Side-chain changes in a nanobody modelled against YhcF

YhcF is a DNA-binding transcriptional regulator of the GntR family. The site examined here comprised its N-terminal strand, the end of a nearby helix and the adjoining loops.

Target sequence, possibly a single domain: MTLTITLTDGASPSEEIEHQIREEITSGRLGVGTRLPSVRQLAADVGVAAGTVAKAYKRLEADGTVVTSGRGGTRVGERHGAAAQTVVARARELVRAARTEGADLDEAVRVLRAVWDD

Starting nanobody (VHH): DVQLVESGGGLVQPGGSLRLSCAASGRTSSLRTMGWFRQAPGKAREFVVAISLSGTTNDAVSLEGRFTISRDNAKNTVYLQINSLRPEDTAVYYCASSKKYIFTNSGYESDYDYWGQGTLVTVSS

This is the structural model for those sequences.
Amino acid sequence: MTLTITLTDGASPSEEIEHQIREEITSGRLGVGTRLPSVRQLAADVGVAAGTVAKAYKRLEADGTVVTSGRGGTRVGERHGAAAQTVVARARELVRAARTEGADLDEAVRVLRAVWDD
Amino acid sequence: DVQLVESGGGLVQPGGSLRLSCAASGRTSSLRTMGWFRQAPGKAREFVVAISLSGTTNDAVSLEGRFTISRDNAKNTVYLQINSLRPEDTAVYYCASSKKYIFTNSGYESDYDYWGQGTLVTVSS
């Protein structure tokens, strides 16, 4: 299980943190029930204010991506872990096939859009 | 722009202990994660343990807690305490560092930006 956070000089560190955590959960690298670092701990480690991390966690909690309890801290929610891992497995198969044929990301996305409504 | 220098390797008997050091110099203010990898003869380099700026540690599950990492941010130095040494712990131990926050119990070399030259630990059989 791996969580990697890299901030850029972008305008919104909170959105970067939210997006990167959501990607790790959606990809299955963070499994259901995995405990995230505390708000203060992650803020110290990535060099942002605690409120910045808290905002990211609140947004992840709002759609059930993570769940928070007073006893368990913040953990990966069940709604996004199991279903997302199935979709991710199939997406990895698509990526492998596209790369074998020399297609780039834009081409793979165009194929996905084309078949979405079939 | 970051250099890592390991020290403290040597010959040790089974059951013994050893403490490795890794001093970072240069542009160290951007470093978020420091850790240790090792490479036994004829094997791929494998993750041992890492520590964040705040002191959060993550270790390889297979090492059964015998490896303890600590960090002195004032000295830009990390330490690896290796206890209950076994012959299979014989390896070159590498210090590595990253500009990323990395929370993992299995480390990937591609996540690390800077590497030391390694220090040899030999556990007699």

All structures and binding effects came from computation, not experiment. Residues are numbered sequentially along each chain, without an antibody numbering scheme. Each step changed one binder residue in the parent, the best design up to that point.

Step 1. T56→Y changed a CDR2 residue that only grazed target Q41 and D45. The modelled interface deteriorated, and the change was dropped. The variant could not be placed reliably; a large ring may have been hard to fit beside the helix.

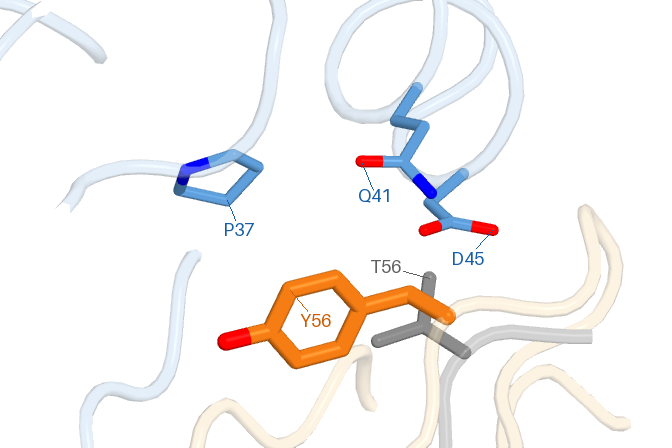
Binder T56→Y near target P37, Q41 and D45, with the old side chain gray, the new one orange and target residues blue, as in all close-ups. Here and below, any dashes link polar atoms that lie close in one sampled model; some don't hold up in repeat predictions, and the text doesn't count them.

Step 2. In CDR3, N105 hydrogen-bonded to the backbone of target M1, partly through its own backbone. With N105→H the modelled interface deteriorated, so asparagine stayed. The binding geometry became uncertain, perhaps because an imidazole could not reproduce the amide's hydrogen bond.

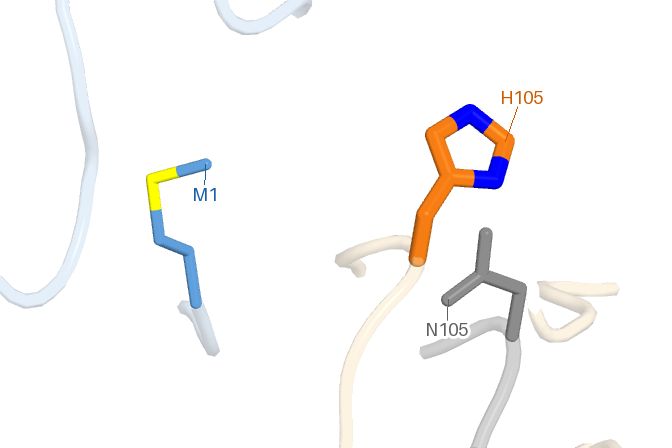
Binder N105→H beside target M1.

Step 3. F103→I replaced a CDR3 ring that packed against target L3 while the two backbones hydrogen-bonded. The modelled interface deteriorated relative to the parent, which was retained. No dependable arrangement emerged. Isoleucine branches close to the backbone, a shape that may have fitted poorly here.

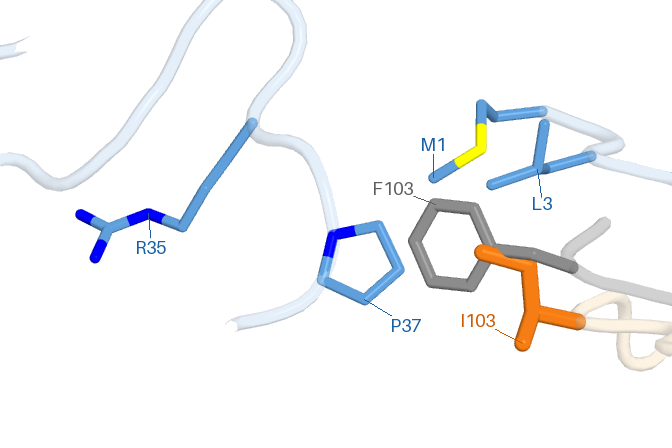
Binder F103→I with target M1, L3, R35 and P37.

Step 4. F103→V put a smaller residue at the same contact with target L3. This change was also discarded, as the modelled interface deteriorated. Its placement was unresolved. Valine shares isoleucine's β-branch, suggesting that hydrophobicity alone was not enough.

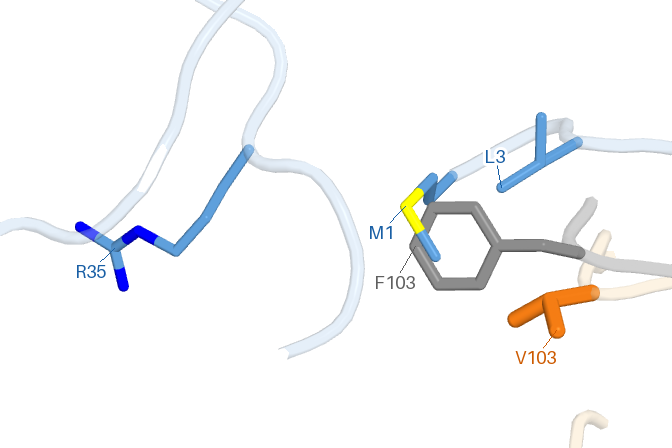
Binder F103→V with target M1, L3 and R35.

Step 5. Y101→W enlarged a CDR3 residue that packed against target L3, I5, P37, L42, D45 and V46 and shared a backbone hydrogen bond with I5. The modelled interface deteriorated, and tyrosine was kept. No trustworthy complex was obtained; the indole was probably too bulky for the space between strand and helix.

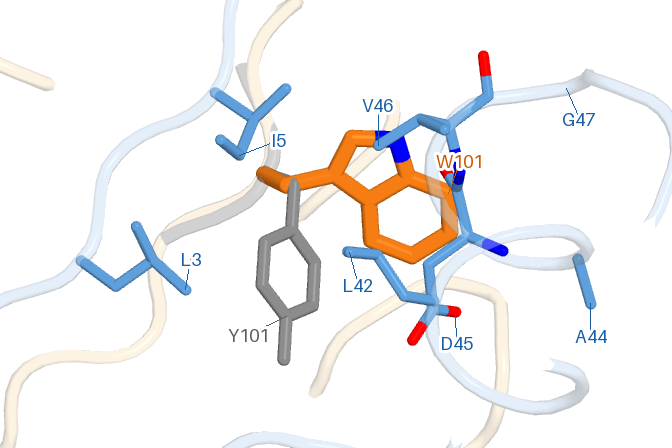
Binder Y101→W, overlaid on the parent's pose, with target L3, I5, L42 and A44 to G47.

Step 6. R32 in CDR1 hydrogen-bonded to the backbone of target D45. R32→A caused the modelled interface to deteriorate and was rejected. The binder's position was left in doubt, plausibly because alanine cannot reach or donate to the carbonyls exposed at a helix end.

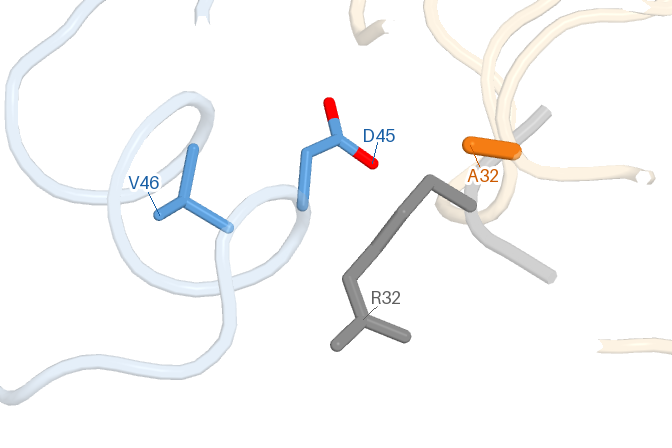
Binder R32→A near target D45 and V46.

Step 7. S54→G removed a CDR2 side chain that, like its backbone, hydrogen-bonded to target D45. The modelled interface improved, and this variant became the parent. G54 kept the backbone bond, binder G55 added another to D45, and R32 gained one to the backbone of target V46. Binder L53 exchanged its backbone bond to D45 for packing, while Y101 lost touch with target P37. Glycine's flexibility probably let the loop settle around the aspartate.

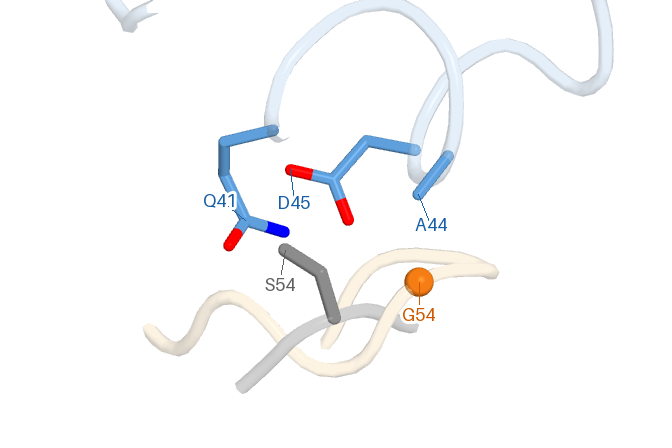
Binder S54→G with target Q41, A44 and D45.

Step 8. L53→F altered the CDR2 leucine now resting against target D45. The modelled interface deteriorated sharply, so leucine remained. The variant had no well-defined placement, and its rigid ring may have crowded the helix end.

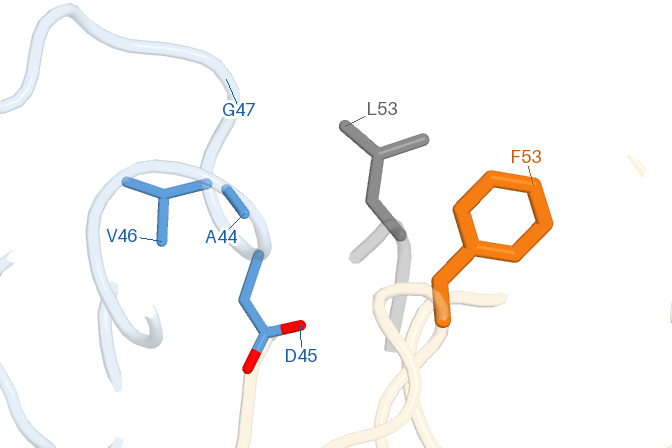
Binder L53→F with target A44, D45, V46 and G47.

Step 9. K100 in CDR3 lightly brushed target I5 and T6. After K100→W the modelled interface deteriorated greatly, and the parent stood. The new contacts could not be established, and the sparse old ones did not explain so large a loss.

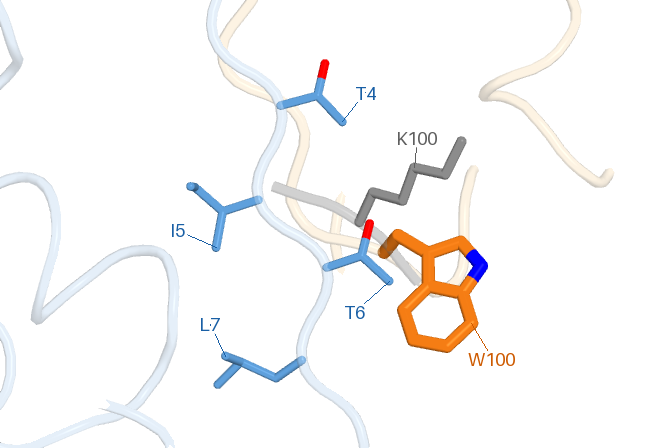
Binder K100→W along target T4, I5, T6 and L7.

Step 10. I102→F changed a CDR3 residue packed against target T4. The modelled interface deteriorated, and isoleucine was retained. The predicted arrangement was unreliable; a compact aliphatic group may have suited this face of the strand better than a ring.

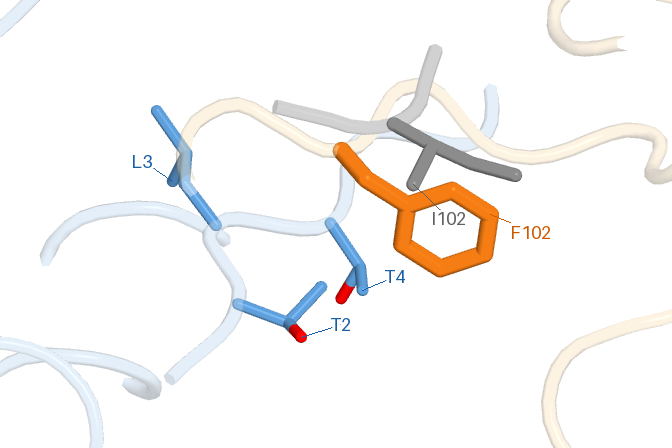
Binder I102→F with target T2, L3 and T4.

Step 11. Y101→K replaced the ring contacting target L3, I5, L42, D45 and V46. A large deterioration of the modelled interface ruled it out. Although no credible placement was found, a flexible, charged chain was presumably ill suited to this mostly hydrophobic patch. Together with step 5, this pointed to a need for a ring of about tyrosine's size.

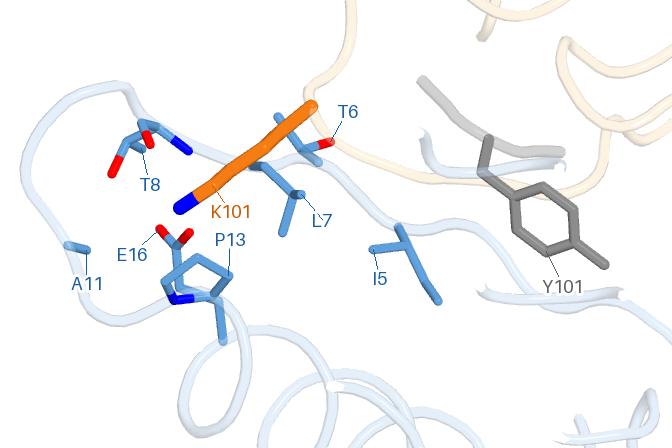
Binder Y101→K, overlaid on the parent's pose, with target I5 to T8, A11, P13 and E16.

Step 12. G54 hydrogen-bonded through its backbone to target D45. With G54→E the modelled interface deteriorated severely, and glycine stayed. The complex was poorly defined. Glutamate probably restricted the loop while bringing a negative charge close to the aspartate.

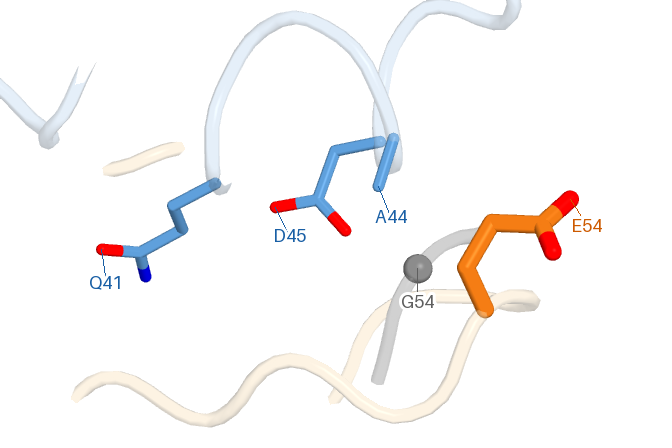
Binder G54→E with target Q41, A44 and D45.

Step 13. F103→K replaced a ring that, in this parent, packed against target M1, L3 and P37, with a backbone hydrogen bond to L3. The modelled interface improved greatly, and the change was carried forward. K103 kept the backbone bond but packed only against M1. Fewer contacts did not explain the gain. An unbranched chain may have accommodated the backbone pairing better than a ring or β-branch, although isoleucine and valine were tried in an earlier parent.

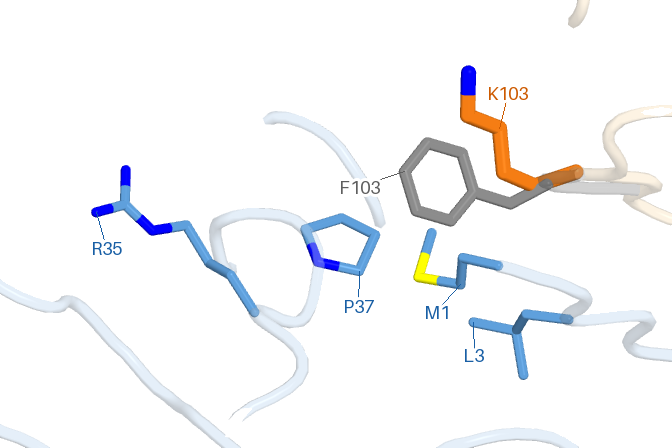
Binder F103→K with target M1, L3, R35 and P37.

Step 14. S52 in CDR2 both hydrogen-bonded to and packed against target D45. S52→L improved the modelled interface and gave the next parent. Leucine kept only the packing, so a snug fit here apparently mattered more than the hydroxyl's bond.

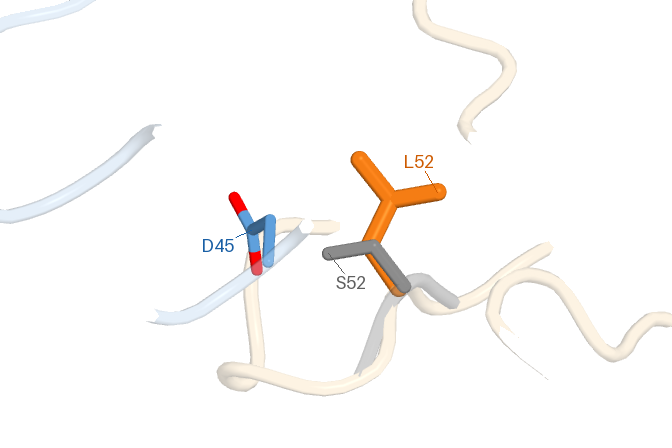
Binder S52→L beside target D45.

Step 15. L52→R placed a positive charge where leucine had packed against target D45. The modelled interface deteriorated, and leucine was kept. R52 packed against D45 and formed a salt bridge with it, but binder T56 lost its hydrogen bond to target Q41 and its backbone bond to D45, merely packing against both. The ion pair probably did not repay this disruption.

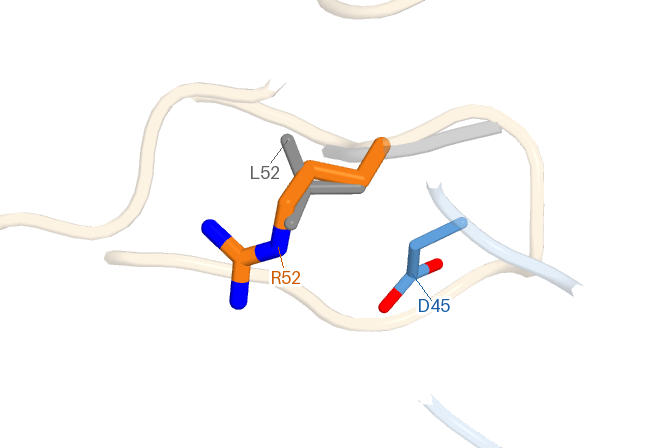
Binder L52→R beside target D45.

Step 16. L53→A shortened the other leucine lying against target D45. The parent was retained because the modelled interface deteriorated. A53 still touched D45, but binder G54 lost a backbone hydrogen bond to target A44. Given step 8, leucine seemed large enough to support the loop without crowding it.

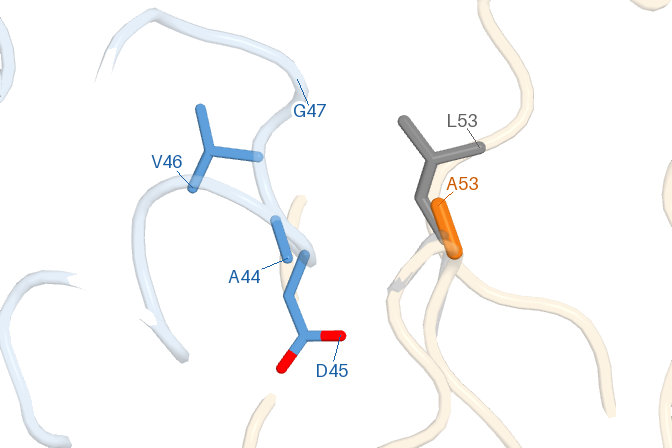
Binder L53→A with target A44, D45, V46 and G47.

The best design overall came from step 14 and carried S52→L, S54→G and F103→K. Its modelled interface was confidently predicted and greatly improved over the start.

Final nanobody: DVQLVESGGGLVQPGGSLRLSCAASGRTSSLRTMGWFRQAPGKAREFVVAILLGGTTNDAVSLEGRFTISRDNAKNTVYLQINSLRPEDTAVYYCASSKKYIKTNSGYESDYDYWGQGTLVTVSS

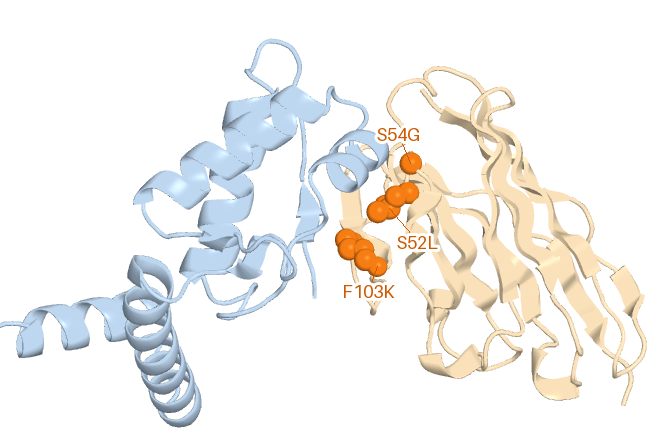
The final complex, with the target pale blue, the binder pale orange and side chains differing from the start as orange spheres.

The predictions favored a binder that gripped both the N-terminal strand and the helix end. Along the strand, binder Y101 and K103 formed backbone hydrogen bonds with target I5 and L3, while K100 packed against T4 and T104 hydrogen-bonded to T2. Position 101 favored tyrosine, bridging target L3 and I5 to L42, D45 and V46, and position 103 favored unbranched lysine. At the helix end, the preferred binder had a long hydrogen-bond donor, R32, reaching the backbone of target V46, and medium-sized aliphatic leucines at 52 and 53 against D45. Glycine was favored at 54, where the backbone of binder residues 54 to 56 bonded to D45 and the small, polar T56 also engaged target Q41.

The predictions disfavored added aromatic bulk at binder positions 53, 56 and 100 to 102, histidine at 105, β-branching at 103 and truncation at 32 or 53. They also disfavored lysine at 101, an acid at 54, and a salt bridge from 52 gained at the cost of the loop's hydrogen bonds.